# Reading side-chain replacements in a minibinder for a recombinase domain-containing protein

The target is a recombinase domain-containing protein from the Parcubacteria group, possibly just one domain of it.

Target sequence: MYKKPKNDDKYQWTNHVVGKMLYYRISESLVKRVVRFPKRTETGVAPDTIACMQSTGSKNRPSEVWTMYQSIGEKKKKIISAWRYPGVSKVGEPIPIPEEILNELTEL

Starting binder sequence: NKQEKKIFAGLAQLFFYFVMWKDIGDAEILEALKPALEKLLEEAEKSGSKYTKKVKKLLKKVEEAIEEAKAQ

Computed backbone of the complex, before any changes:
Amino acid sequence: MYKKPKNDDKYQWTNHVVGKMLYYRISESLVKRVVRFPKRTETGVAPDTIACMQSTGSKNRPSEVWTMYQSIGEKKKKIISAWRYPGVSKVGEPIPIPEEILNELTEL
Amino acid sequence: NKQEKKIFAGLAQLFFYFVMWKDIGDAEILEALKPALEKLLEEAEKSGSKYTKKVKKLLKKVEEAIEEAKAQ
């Protein structure tokens, strides 16, 4: 069971991201590593939002861990979502959307 | 086809931001989504896209969320 992350002067954790961390089994330390040392970073549509990732898995079964955050001032990041993508996303293509979000879109 | 894929990619991205708006905690995010959706709707209508109805539905939901945020 993952402990709920504590907010501090650098990180603010949303209820949404805590739920996604439990669902995708993404630890607080993993989220922080993705934010600090991203392999790929994309600017988001909403103001001051960043989506960033690291590669995970193996060469035979590649995957990615993604985190989306909003910058608040110069020091603080509001972590709004985190998810896993079972594959390799291409730079220059749109970021991979979480599967459950795409499923919700089909029902819209 | 390339145009349908582009419209869907835009729709999916804007929908992703919409489902997170309460966690972002700022109605100004919704107001940024509205003009982006209006532009996407124009493109979808011009091309006769099969996604036109979903774009309209999302735009309506964003407008309703803006009003909900103002009521709080």

All structures and binding outcomes here are computed predictions; none comes from an experiment.

## 1. Position 29

What happens with I to V at position 29, in the binder's second helix?

Result: Predicted affinity rises, and this candidate becomes the parent sequence. The shorter valine still rests against target A46. Elsewhere, binder L14 leaves target V45, while binder Q13 meets target P94 and I97 and hydrogen-bonds to the I95 backbone, so the benefit may be indirect.

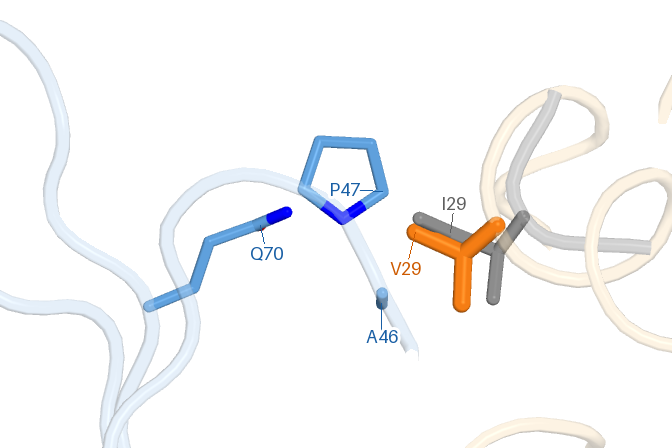
I to V at position 29, with the old side chain gray, the new one orange, and target A46, P47 and Q70 blue. Each close-up shows one of several predicted models, with close polar atoms joined by dashes; only those that persist from model to model count as bonds in the text.

## 2. Position 15

How does F to W at position 15, in the first helix, fare?

Result: The replacement is predicted to be harmless, but the parent stays. Tryptophan keeps target I101, E104 and L105, loses L108, and hydrogen-bonds to the I101 backbone. Gain and loss may cancel.

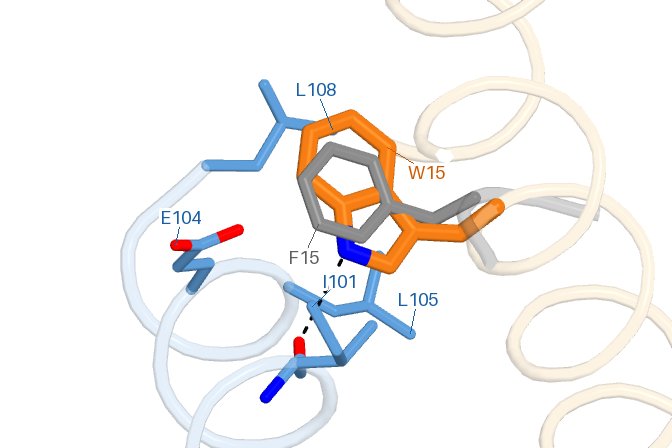
F to W at position 15, beside target I101, E104, L105 and L108.

## 3. Positions 15, 24, 54 and 61

What if F to W at position 15 comes with I to V at 24, K to R at 54 and K to A at 61?

Result: Predicted affinity falls. In the binder's loop, V24 loses target T14. On its third helix, R54 lacks lysine's hydrogen bond to the target T106 backbone, and A61 cannot reach target L108. Since W15 alone is tolerated, the other replacements or their combination probably carry the cost.

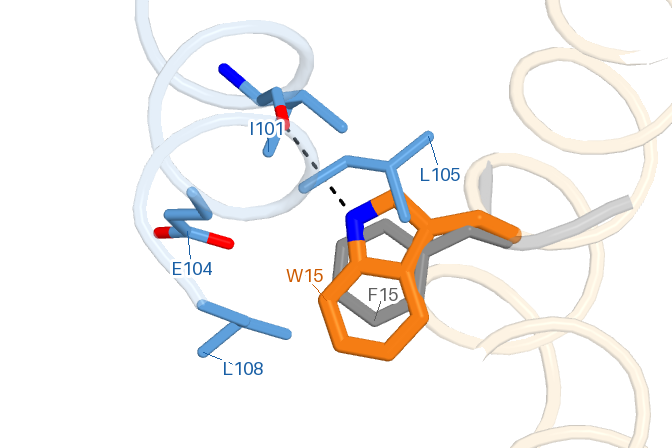
F to W at position 15, with target I101, E104, L105 and L108.

## 4. Positions 15, 17, 20 and 21

What follows from F to Y at position 15, Y to L at 17, M to F at 20 and W to E at 21?

Result: Predicted affinity falls sharply, and no reliable binding arrangement emerges. In the parent, Y17, M20 and W21 cover a target patch including V45, M68 and I80. Reshaping all three and bringing a charge to this nonpolar surface may spoil the fit.

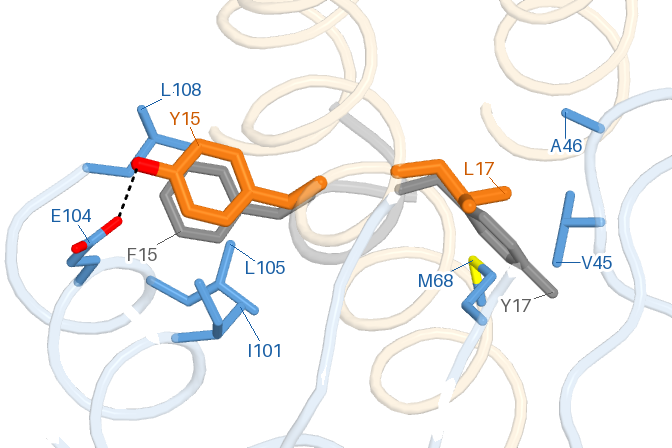
F to Y at position 15 and Y to L at 17, with target V45, M68, I101 and L105.

## 5. Position 15

What does F to V at position 15 do?

Result: It is predicted to be harmful. Valine touches only target I101, where phenylalanine also reaches E104, L105 and L108. The site seems to need a side chain large enough to span this stretch of the target.

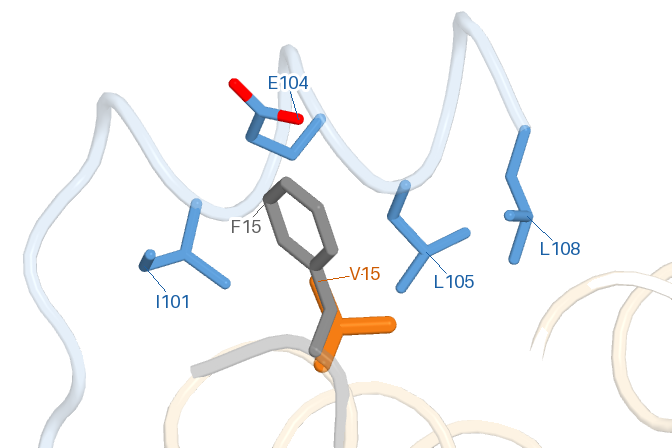
F to V at position 15, near target I101, E104, L105 and L108.

## 6. Position 32

How about A to F at position 32, in the second helix?

Result: The replacement is predicted to be helpful and joins the parent sequence. Alanine has no lasting target contact, whereas phenylalanine lies against target P47; aromatic rings often pair well with proline. Binder Y17 also gains target A46, and binder M20 gains target H16 and I80.

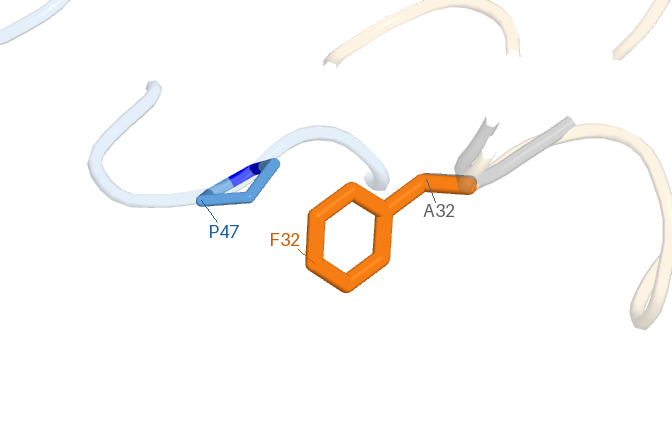
A to F at position 32, beside target P47.

## 7. Positions 13, 15, 16 and 57

What comes of Q to L at position 13, F to M at 15, F to L at 16 and K to R at 57?

Result: The set is predicted to be very harmful, and the binder cannot be placed with confidence. The parent's F15 and F16 rings cover nonpolar target residues including W83, I97, I101 and L105, and its Q13 hydrogen-bonds to the target I95 backbone. Disturbing these together could explain the drop.

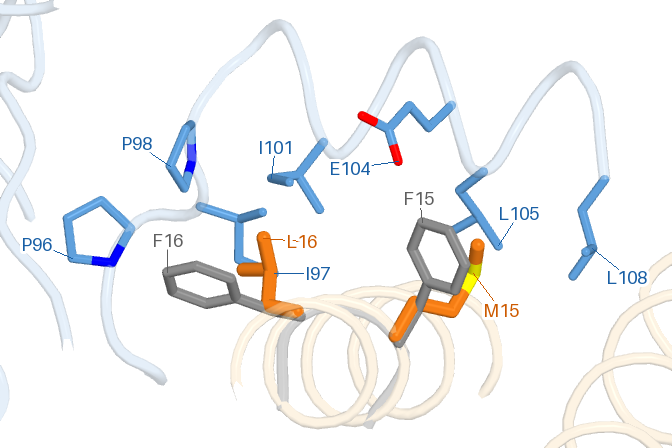
F to L at position 16 and F to M at 15, overlaid on the parent's pose, with target I97, P98, I101 and L105.

## 8. Position 15

Does F to Y at position 15 matter on its own?

Result: Predicted affinity holds about level, and the parent keeps F15. Tyrosine retains target I101, E104 and L105, trading L108 for a hydrogen bond to E104. As with tryptophan, the ring appears to matter more than the added polar group.

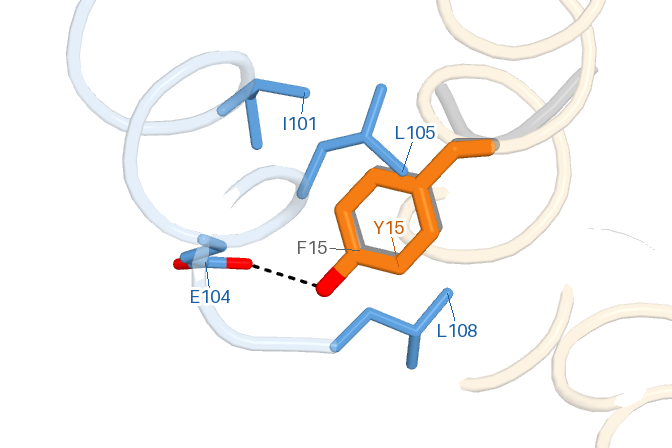
F to Y at position 15, with target I101, E104, L105 and L108.

## 9. Positions 15, 23, 32 and 54

How does a candidate fare with F to L at position 15, D to Y at 23, F to G at 32 and K to Q at 54?

Result: Its predicted affinity falls. Binder L15 loses target L108, G32 loses target P47, and Y23 lacks aspartate's hydrogen bond to target H16. Binder Q54 gives up lysine's bonds to the target backbone at L105, T106 and L108. Any of these could contribute.

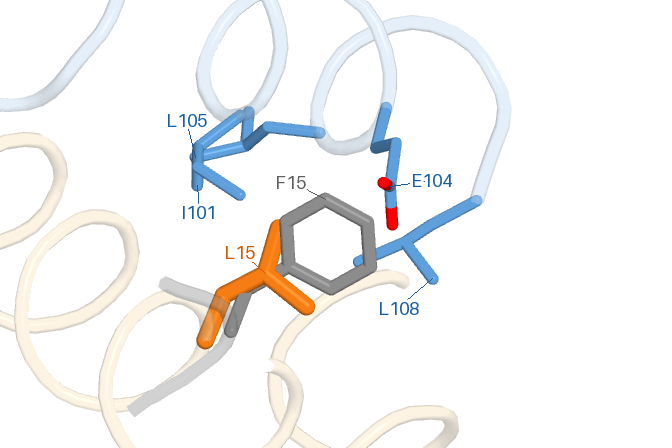
F to L at position 15, near target I101, E104, L105 and L108.

## 10. Positions 14, 15, 16 and 32

What about L to F at position 14, F to E at 15, F to H at 16 and F to V at 32?

Result: Predicted affinity falls steeply, leaving no trustworthy pose. Charged glutamate and polar histidine replace rings that flank target I101, probably a poor match for that oily surface. The ring against target P47 goes too, so no single cause is isolated.

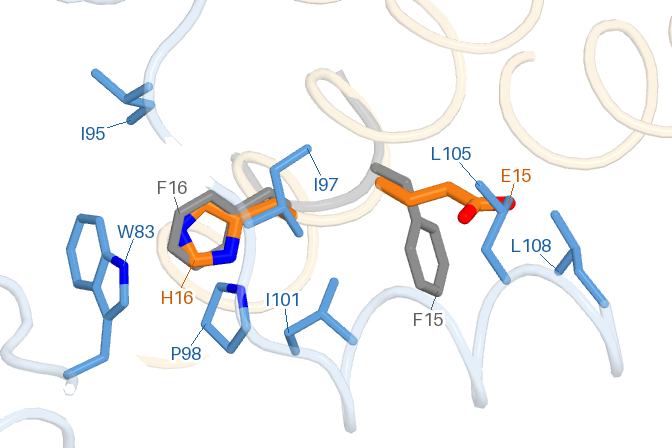
F to H at position 16 and F to E at 15, overlaid on the parent's pose, with target W83, I97, I101 and L105.

## 11. Positions 8, 16, 28 and 68

What follows from F to Y at position 8, F to M at 16, E to K at 28 and E to R at 68?

Result: Predicted affinity rises, and all four replacements enter the parent sequence. Binder Y8 stays on target L105. Flexible M16 keeps target I95, I97, P98 and I101 but releases W83, which binder M20 picks up along with P98. Binder D23 leaves target H16. K28 and R68 reverse surface charges without steadily touching the target. Repacking may explain the gain, but credit belongs to the set.

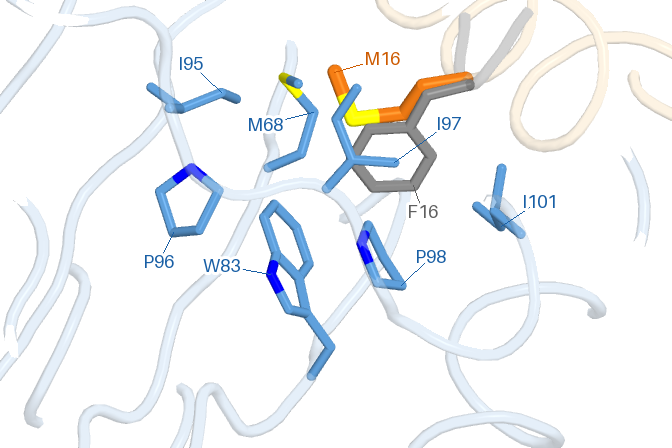
F to M at position 16, among target W83, I95, I97, P98 and I101.

## 12. Positions 15, 20, 21 and 29

What happens with F to Y at position 15, M to Q at 20, W to Y at 21 and V to F at 29?

Result: The combination is predicted to be very harmful. The binder shifts, pulling its Y8 and L11 off target L105. Polar Q20 hydrogen-bonds to target K78 but keeps only I80 of methionine's partners, and Y21 loses target T49, M68 and I80. The new bond apparently cannot repay so much lost packing.

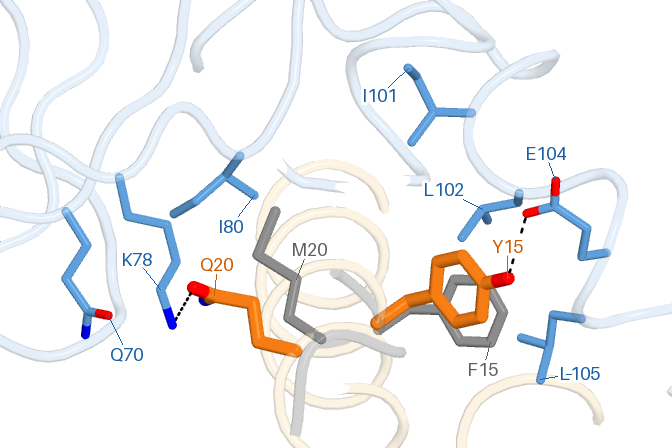
M to Q at position 20 and F to Y at 15, with the parent overlaid on the new pose, near target K78, I80, E104 and L105.

## 13. Position 20

What does M to F at position 20 do alone?

Result: Predicted affinity falls. The pose moves, and phenylalanine meets target T14, Q70, K78 and I80, abandoning H16, M68, S81, W83 and P98. Being nonpolar seems insufficient here: a rigid ring may not fit where methionine can bend.

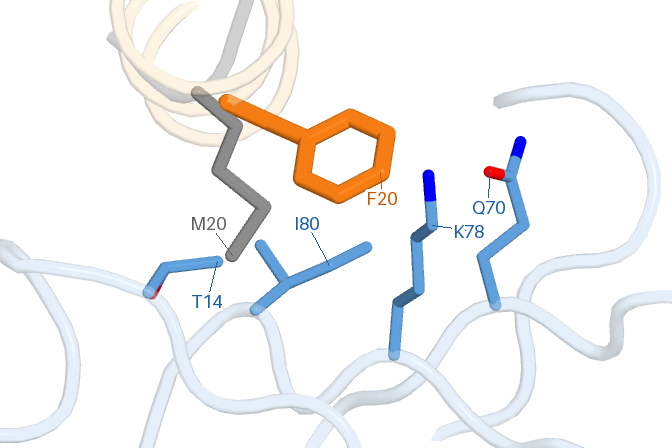
M to F at position 20, with the parent overlaid on the new pose, beside target T14, Q70, K78 and I80.

## 14. Position 13

How does Q to T at position 13, in the first helix, fare?

Result: It is predicted to be strongly harmful. Glutamine only grazes target V45 and I97 in this parent. Threonine sits against target V45 and M68 in a shifted pose, where binder M16 loses target I95 and P98. Threonine branches near the backbone, which may unsettle the helix or its seating.

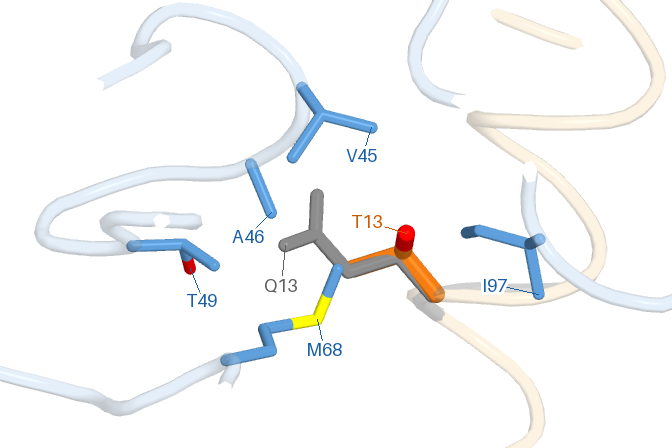
Q to T at position 13, with the parent overlaid on the new pose, near target V45, M68 and I97.

## 15. Positions 8, 15, 19 and 57

What comes of Y to I at position 8, F to W at 15, V to H at 19 and K to L at 57?

Result: Predicted affinity falls a long way. Binder W15 and H19 both hydrogen-bond to target E104, but I8 loses target L105, and L57 cannot make lysine's bond to the target L108 backbone. Binder M20 also loses target H16 and P98. The losses seem to outweigh the new bonds.

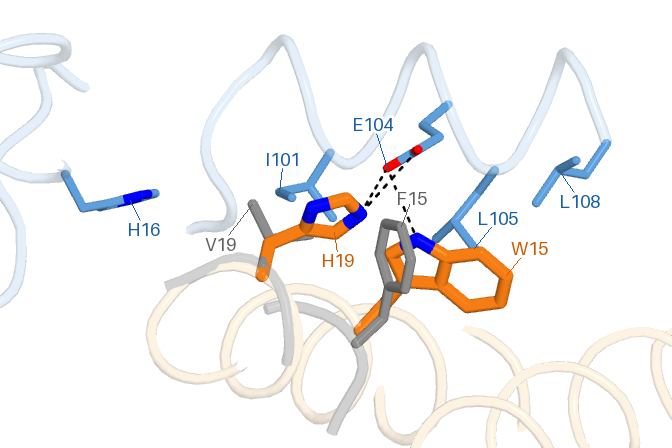
F to W at position 15 and V to H at 19, with target H16, I101, E104 and L105.

## 16. Position 35

Does P to A at position 35, in the second helix, make a difference?

Result: The replacement is predicted to be very harmful. Neither residue steadily contacts the target, yet the binder moves and its Y8 and L11 leave target L105. Local contacts do not explain this; proline may shape the binder's own fold.

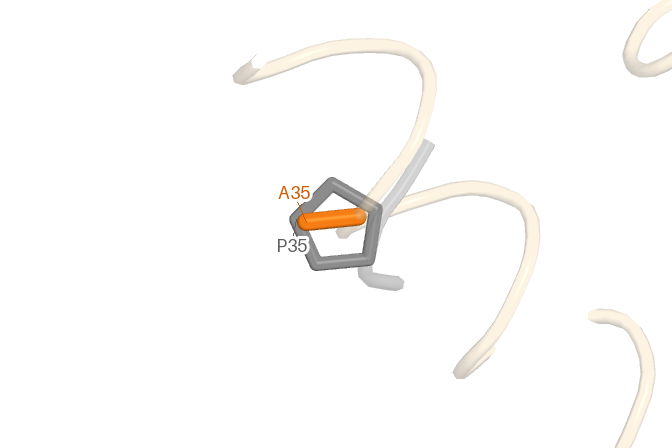
P to A at position 35, with no target residue near enough to draw.

## 17. Positions 11, 16, 21 and 32

What about L to A at position 11, M to F at 16, W to F at 21 and F to A at 32?

Result: Predicted affinity falls. In a shifted pose, F16 contacts a target surface including H16, I80 and W83. However, A11 loses target L105, F21 has no lasting partner, and A32 only brushes target P47. Shrinking three packing side chains plausibly accounts for the decline.

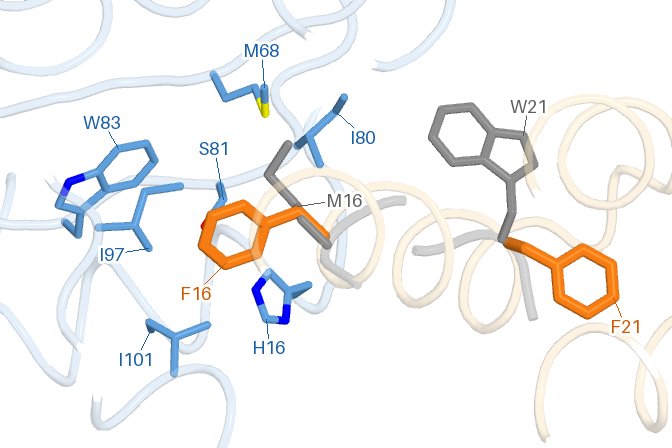
M to F at position 16 and W to F at 21, with the parent overlaid on the new pose, among target H16, M68, I80 and W83.

## What the predictions favor

Candidate 11 is the best overall, with a confidently modelled interface and predicted affinity far above the start. It carries the replacements Y8, M16, K28, V29, F32 and R68.

Final binder sequence: NKQEKKIYAGLAQLFMYFVMWKDIGDAKVLEFLKPALEKLLEEAEKSGSKYTKKVKKLLKKVEEAIERAKAQ

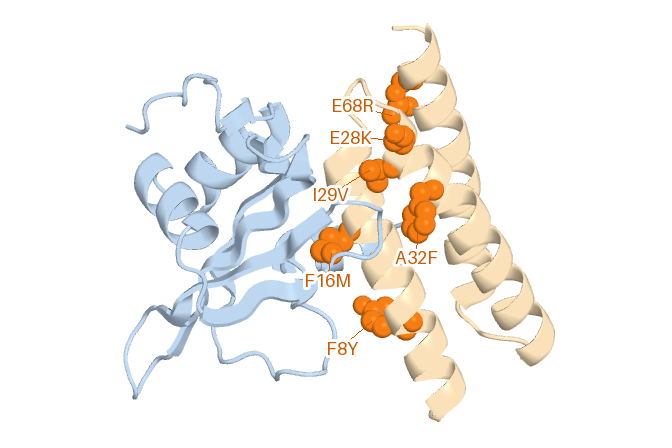
The final complex, with the target pale blue, the binder pale orange, and side chains that differ from the start as orange spheres.

The predictions favor a largely nonpolar face on the binder's first helix. Y8 and L11 cover target L105, and position 15 suits an aromatic ring (F, W or Y) along target I101, E104 and L105. Position 16 accommodates methionine or phenylalanine against target I97 and P98. Flexible M20 reaches target M68, I80 and W83, while the large rings of Y17 and W21 cover target T49 and M68.

On the second helix, they favor valine at 29 against target A46 and phenylalanine at 32 against target P47. On the third, the best candidate keeps K54 and K57, which hydrogen-bond to the backbone at the target's C-terminal end.

They disfavor valine at 15, phenylalanine at 20, threonine at 13 and alanine at 35, although the parent has little or no contact at the latter two. Nonaromatic or strongly polar replacements for the first helix's core packing residues call for care: glutamate at 15 or 21, histidine at 16 and glutamine at 20 all appear in very poor candidates, though only alongside other changes.